Designing a nanobody against LldG

How does a binder grip a surface where greasy side chains lie close to acidic and polar ones? Hydrophobic groups need a snug fit, while polar groups need partners to replace the water they lose. This is the problem posed by our site on LldG, an L-lactate dehydrogenase complex protein from Streptomyces. All structures and outcomes here are computed, so experiments might show different effects on binding.

Target sequence: MPESCQDDVVNASEQVGELLGSLLGPREVYVRSGVGSVADLPSEIHALARTAQEEWAAHADERIPEPSPTEVADALQVVDVGSSASLLASLATESLVWSGVMLQDQIHARQVAEQIVSRLGNEATWMTNLKLAPGPLKEVASSPVTRHTFDGVIAGANGDVFAVLLQVGDD

Starting nanobody: QVQLQESGGGLVQPGGSLRLSCAASGTTSPLLLLGWYRQAPGKERELVASITYRSRANYAESVEGRFTISRDNVKNTLYLQMNSLKPEDTAMYYCRDILSGSWGQGTQVTVSS

Modelled complex:
């Protein structure tokens, strides 16, 4: 690849990282981004899940094995690009544990989500562990990607840059 | 590099059925997430259905209840059973290995009187 193409990828990755970073704050929300492709998403989700699990409990029950990257891939389904910004914003803001609880500002989260999706472009592949259905996010079925009682992830990549947002919770 | 070859397309009347197949070769690794996409003339390529290695299936709303995705992990083959076909299902159908991004060449499905 030409050197200028590599600089463009690194710059795009940094811009996505700054946008995702603005969604940090709630203890439930974790983000990860970088240079990478769709094939990297199961491993990048797994790495982010480990960070969340470590922060939530020093003495977590280690008898419950965390999903491997292969098991994470089996939990995922593709999300249409047109729905990805809405899901990303919802996972950044709506508690998976408590109905009606907002973890942070929805207007900001929606604006950031739209920018991330736009920067990855229409050719990006987006994935989630949630079984998409109408209604509150708490009531949506999911396949686990962490040891947490509740988890929801949205991850996207365009062949050069990836973005991951994870919400976790225990009751 | 995974190679994907679709077959089974054709001309069918409304209300009819077709079964698409996609043979995968060129890899010994499990194909963890596979999908069928379609592209109608003048429209963008859209996901129709996807399936994981353990056969967890997901469908576009427009085809749910009419189409069934399945896979045979021994034969490395992906299938799409299409029932109750409508003229709006007319499109080129593509098989995809979603994680690698590889596409097949496509097979045409035409639903017409």
């Amino acid at each position: 690849m030409p050197e200028s193409c590599q600089d463009d990828v690194v710059n795009a990755s940094e811009q996505v990282g700054e946008l995702l970073g603005s969604l940090l704050g709630p203890r439930e929300v974790y983000v990860r981004s970088g240079v990478g492709s769709v094939a990297d998403l199961p491993s990048e989700i797994h790495a982010l899940a480990r960070t969340a699990q470590e922060e939530w409990a020093a003495h977590a029950d280690e008898r419950i094995p965390e999903p491997s990257p292969t098991e994470v891939a089996d939990a995922l389904q593709v999300v249409d690009v047109g729905s990805s910004a809405s899901l990303l914003a919802s996972l950044a803001t709506e508690s998976l544990v408590w109905s009606g609880v907002m973890l942070q500002d929805q207007i900001h989260a929606r604006q950031v989500a739209e920018q991330i999706v736009s920067r990855l472009g229409n050719e990006a592949t987006w994935m989630t562990n949630l079984k998409l259905a109408p209604g509150p996010l708490k009531e949506v079925a999911s396949s686990p990607v962490t040891r947490h009682t509740f988890d929801g992830v949205i991850a996207g990549a365009n062949g050069d840059v990836f973005a991951v947002l994870l919400q976790v919770g225990d009751d | 590099q995974v190679q994907l070859q679709e077959s089974g397309g054709g001309l069918v009347q409304p209300g009819g059925s077709l079964r698409l197949s996609c043979a995968a070769s060129g890899t010994t690794s499990p194909l963890l997430l596979l999908g069928w996409y379609r592209q109608a003339p003048g429209k963008e390529r859209e996901l129709v259905a996807s399936i994981t290695y353990r056969s967890r299936a997901n469908y576009a709303e427009s085809v749910e209840g009419r189409f069934t995705i399945s896979r045979d992990n021994v034969k490395n083959t992906l299938y799409l059973q299409m029932n109750s076909l409508k003229p709006e299902d007319t499109a080129m159908y593509y098989c995809r290995d979603i994680l690698s991004g590889s596409w097949g060449q496509g097979t045409q499905v035409t639903v017409s009187s």

Numbering is sequential along each chain, not by an antibody scheme. Each step is compared with the reference, the best design so far.

1. Should we expect Leu33Thr to boost binding?

Result: No, a decline is predicted. The binder's Leu33, in CDR1, rests against the target's Met127, and with threonine the model finds no dependable binding arrangement. A shorter, more polar side chain probably covers that methionine poorly.

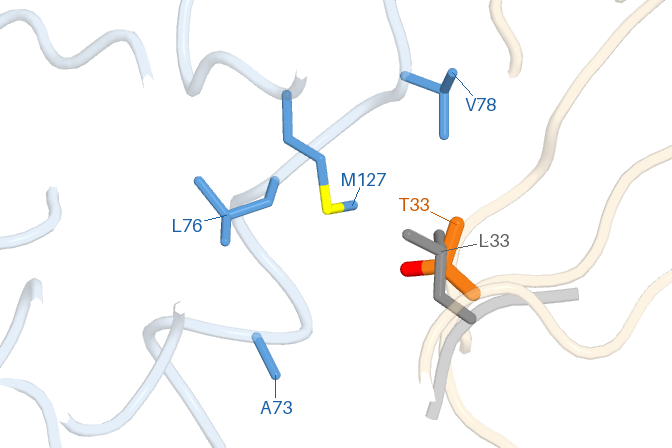
Leu33Thr near the target's Ala73, Leu76, Val78 and Met127, with the old side chain gray, the new one orange and target residues blue. These views use one predicted model apiece and draw its polar contacts as dashes; only those that persist from model to model count as bonds in the text.

2. Does Arg54Gly + Ile98Leu leave affinity intact?

Result: No, predicted affinity drops. In the reference, CDR2's Arg54 lies against the target's Asp74 and makes a backbone hydrogen bond to it, while CDR3's Ile98 meets the target's Val78. The variant's placement is uncertain, and this step cannot separate the two changes.

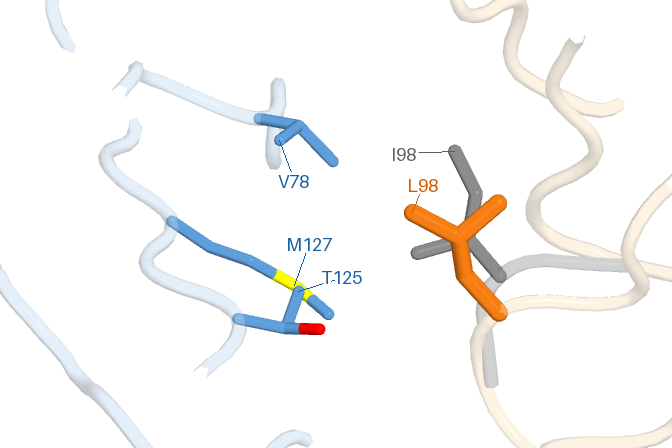
Ile98Leu near the target's Val78, Thr125 and Met127.

3. Imagine a binder differing from the reference only by Arg96His. How would its affinity compare?

Result: It is predicted to be higher. Arg96, in CDR3, only grazes the target's Thr125, and histidine keeps no lasting contact, so the contacts do not explain the gain. His96 is carried forward.

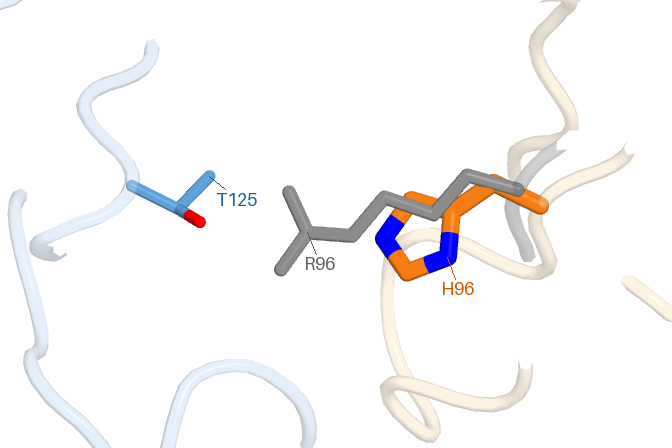
Arg96His beside the target's Thr125.

4. After Leu32Ile, does the binder hold the target more or less avidly?

Result: Much less avidly, the model suggests. Leu32, in CDR1, sits against Thr70 and Ala73 on a target helix, and the variant has no reliable fit. Isoleucine is just as greasy but branches nearer the backbone, so shape probably matters here.

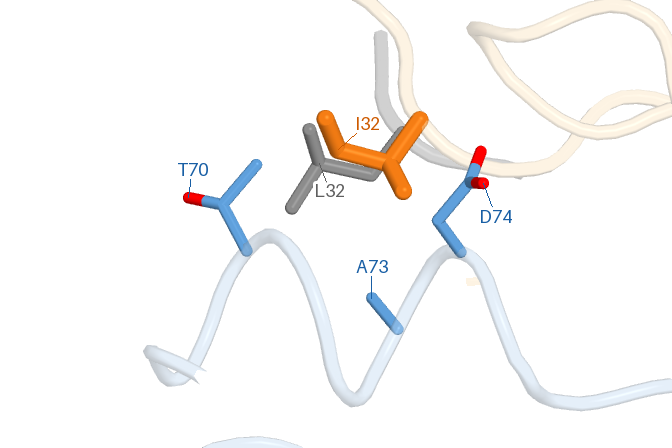
Leu32Ile near the target's Thr70, Ala73 and Asp74.

5. Is Leu33Asp + Ile98Val likely to strengthen binding?

Result: No, expect a steep decline. The model cannot place this variant convincingly. Aspartate would bring a charge against the target's Met127, and valine offers less surface to its Val78. Either could be responsible.

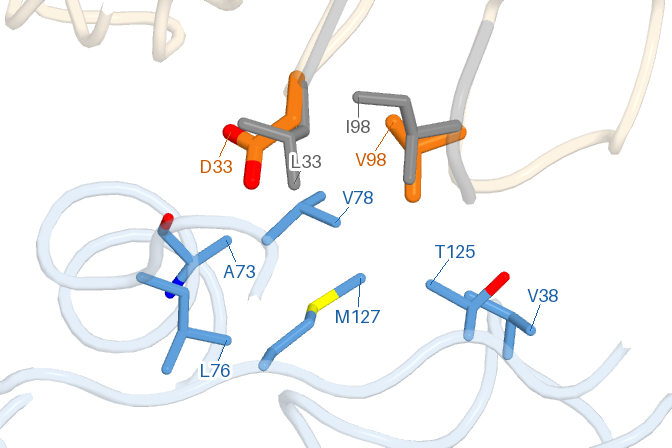
Leu33Asp + Ile98Val laid onto the earlier design's pose, near the target's Val38, Val78 and Met127.

6. Does affinity survive Thr52Gln?

Result: No, it is predicted to fall sharply. Thr52, in CDR2, nestles against the target's Asp74 and hydrogen-bonds to it. Glutamine can also donate a hydrogen bond, yet gives no settled complex, perhaps because its amide reaches too far.

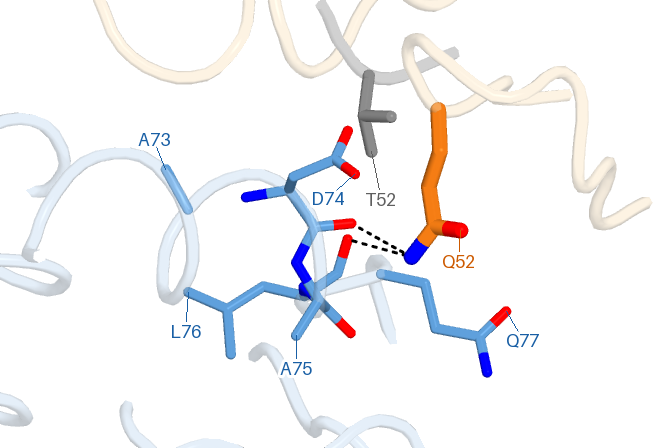
Thr52Gln near the target's Ala73, Asp74 and Gln77.

7. Suppose the only change is Thr52His. How would affinity compare?

Result: It is predicted to be far lower. No trustworthy arrangement emerges to replace threonine's hold on the target's Asp74. A ring is probably too bulky where a small hydroxyl serves.

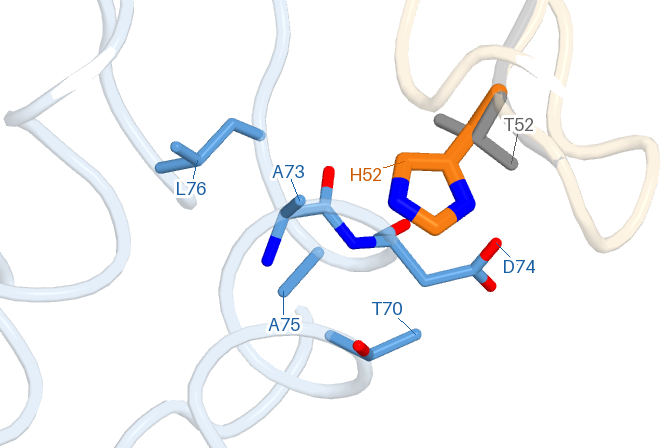
Thr52His laid onto the earlier design's pose, near the target's Ala73, Asp74 and Leu76.

8. With Thr52Ser, is binding tighter or looser?

Result: Apparently neither; predicted binding is about unchanged. Serine keeps both the hydrogen bond and the close contact with the target's Asp74. This suggests that the short hydroxyl matters and threonine's methyl is dispensable. The reference keeps Thr52.

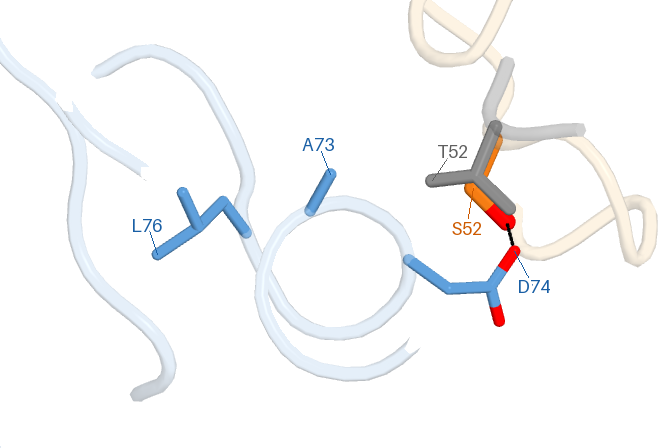
Thr52Ser near the target's Ala73, Asp74 and Leu76.

9. Should we expect a boost from Leu32Ile + Arg54Trp?

Result: No, a large decline is predicted. The original residues meet the target's Thr70, Ala73 and Asp74, whereas the variant cannot be positioned with confidence. Leu32Ile does similar harm alone, so we learn little about tryptophan.

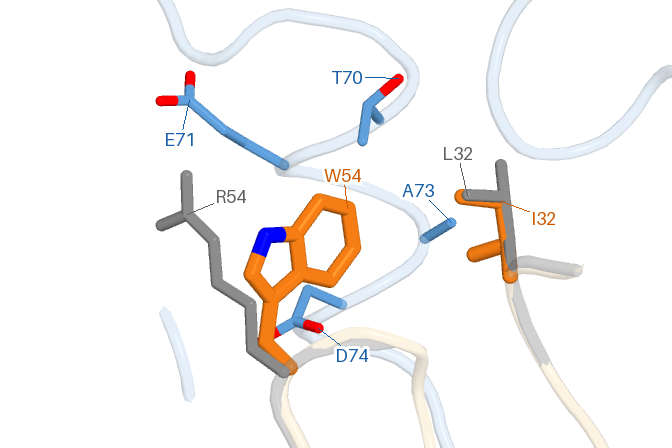
Leu32Ile + Arg54Trp laid onto the earlier design's pose, near the target's Thr70, Glu71, Ala73 and Asp74.

10. Does Leu32Phe preserve affinity?

Result: No, computed affinity drops heavily. Leucine's fit against the target's Thr70 and Ala73 gives way to an uncertain complex. With both isoleucine and an aromatic ring faring badly, hydrophobicity alone seems insufficient.

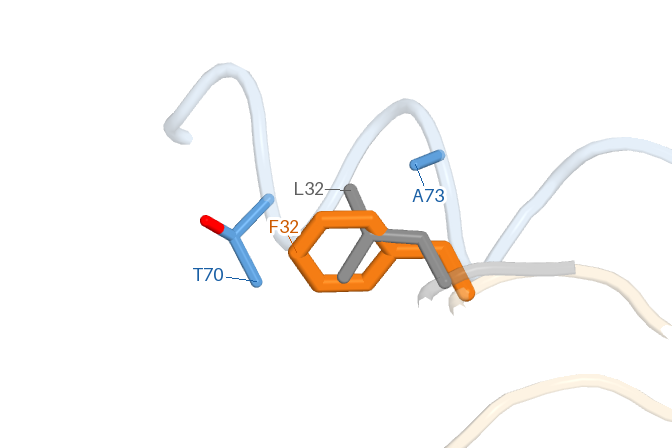
Leu32Phe near the target's Thr70 and Ala73.

11. Picture the reference with just Ile98Thr. Where would its affinity stand?

Result: Far below the reference, by prediction. Threonine branches as isoleucine does, but is smaller and would present a hydroxyl to the target's nonpolar Val78. That mismatch may be why no dependable fit appears.

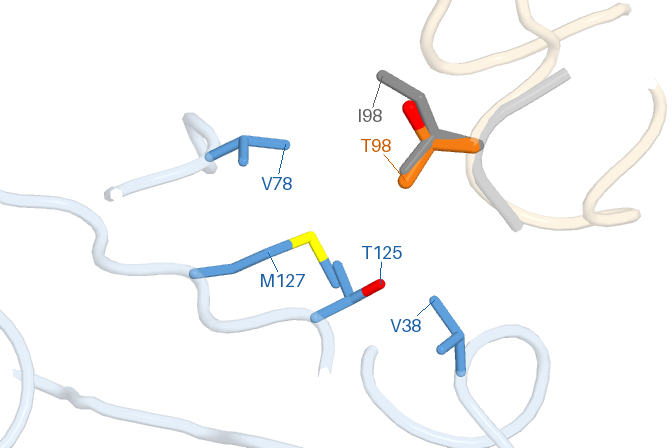
Ile98Thr near the target's Val38, Val78 and Met127.

12. After Asn58Lys, does the binder cling more or less avidly?

Result: Much less avidly, in the model. Asn58, in CDR2, lies against the target's Gln77 and hydrogen-bonds to it; the lysine variant's placement is unresolved. A long, charged side chain probably cannot reproduce this close pairing of amides.

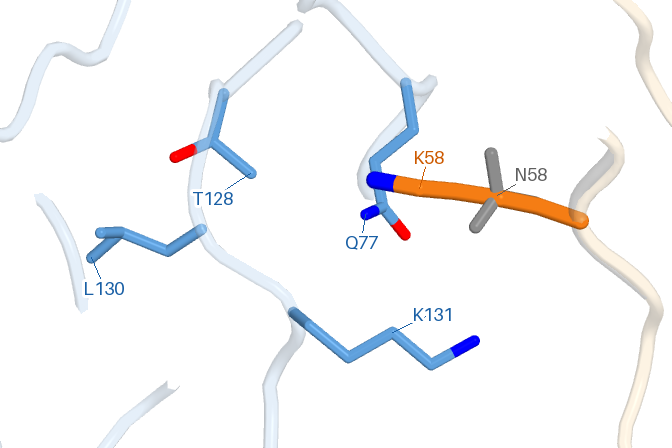
Asn58Lys laid onto the earlier design's pose, near the target's Gln77 and Lys131.

13. Should Ser55Gly + Leu99Met improve binding?

Result: Yes, a boost is predicted. In CDR2, Ser55 has no persistent contact, while glycine just brushes the target's Asp74. In CDR3, Met99 retains leucine's contacts with the target's Val38, Ala39 and Pro42, including the backbone-to-backbone hydrogen bond with Ala39. It also reaches Met127, which Leu99 touches in the starting design but not in the reference. Methionine's flexible reach may help, as may glycine's backbone freedom, but neither is tested alone. Both are carried forward.

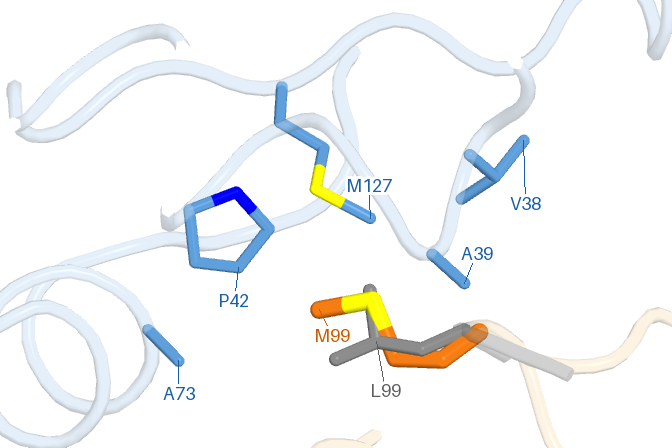
Leu99Met near the target's Val38, Ala39, Pro42 and Met127.

14. Does Ile98Leu leave affinity intact?

Result: No, a severe drop is predicted. Isoleucine contacts the target's Val78, but its isomer yields no convincing complex. Together with the threonine result, this suggests a need for both nonpolar bulk and isoleucine's particular branching.

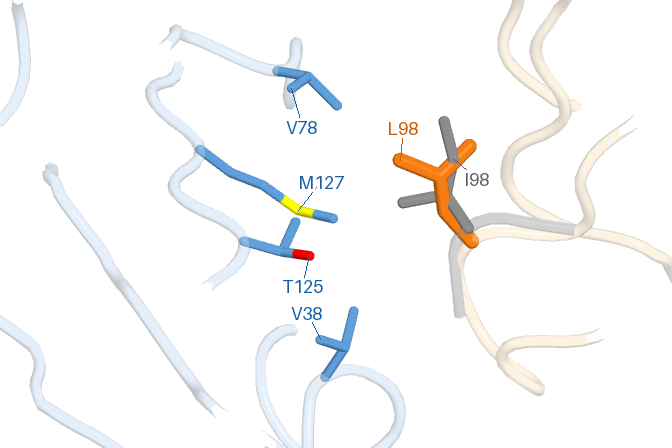
Ile98Leu near the target's Val38, Val78 and Met127.

15. Imagine changing only Arg54Trp. How would affinity compare?

Result: It is predicted to be lower. In the current reference, Arg54 forms a salt bridge with the target's Glu71, besides touching Asp74 and making a backbone hydrogen bond to it. Tryptophan leans on Thr70 and Asp74 but loses both polar interactions, and its broad ring apparently does not compensate.

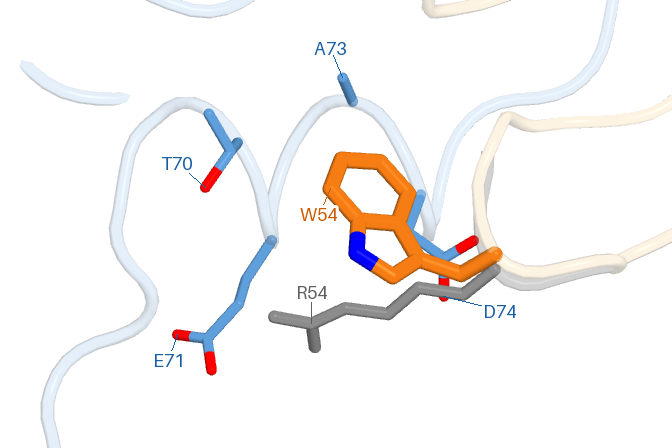
Arg54Trp near the target's Thr70, Glu71 and Asp74.

16. After Tyr53Phe, is the grip stronger or weaker?

Result: Neither, it seems; modelled binding is about the same. Both rings at this CDR2 position only skim the target's Asp74, so the hydroxyl probably contributes little. Tyr53 stays.

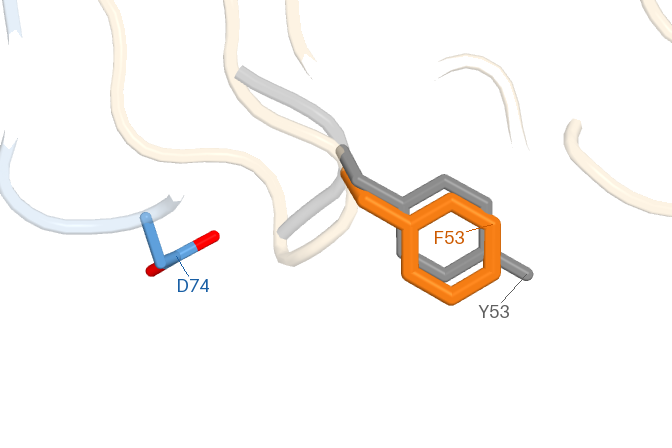
Tyr53Phe beside the target's Asp74.

17. Should we expect Arg54Gly to boost binding?

Result: Yes, a gain is predicted. Glycine gives up the salt bridge with the target's Glu71 and the packing against Asp74, but keeps the backbone hydrogen bond to Asp74. Since tryptophan loses that bond and fares worse, the backbone may matter more than the charge, and glycine may let the loop settle more easily. Ile98Leu now looks the likelier cause of the decline in step 2, although the reference has since changed. Gly54 is kept.

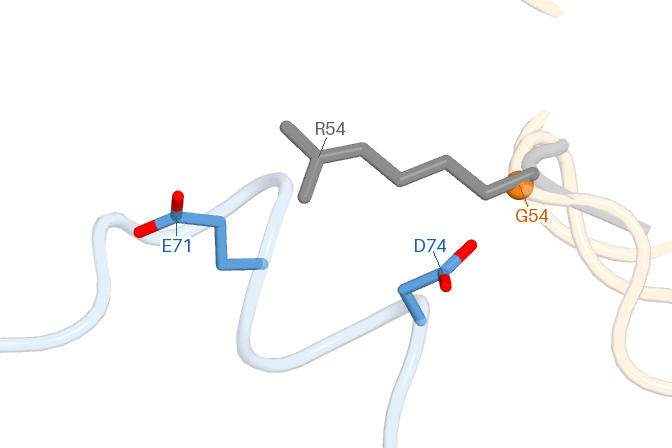
Arg54Gly near the target's Glu71 and Asp74.

The best design carries Arg54Gly + Ser55Gly + Arg96His + Leu99Met. It is predicted to bind far better than the start, with moderate confidence in the modelled interface.

Final nanobody: QVQLQESGGGLVQPGGSLRLSCAASGTTSPLLLLGWYRQAPGKERELVASITYGGRANYAESVEGRFTISRDNVKNTLYLQMNSLKPEDTAMYYCHDIMSGSWGQGTQVTVSS

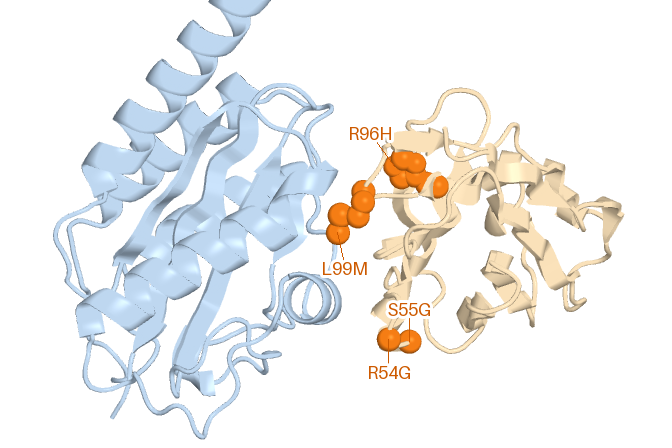
The whole final complex, with the target pale blue, the binder pale orange and side chains that differ from the start as orange spheres.

So what does this target want? The predictions favor closely fitted hydrophobic side chains on the binder: Leu32 against the target's Ala73, Leu33 against Met127, Ile98 against Val78, and Met99 across Val38, Ala39, Pro42 and Met127, with its backbone bonded to Ala39. The framework's Leu47 also meets Val78, but is never varied.

On the polar side, they favor threonine or serine at binder position 52 and an available backbone at 54, best with glycine, both for the target's Asp74. Asn58 pairs with the target's Gln77, and the untested Arg56 hydrogen-bonds to the target backbone from Asp74 to Leu76. His96 is preferred to arginine for reasons that remain unclear, Gly55 is supported only alongside Met99, and position 53 accepts tyrosine or phenylalanine.

The predictions discourage polar replacements at 33 and 98, larger side chains at 52, tryptophan at 54 and lysine at 58. At 32 and 98, they warn against even exchanging leucine and isoleucine.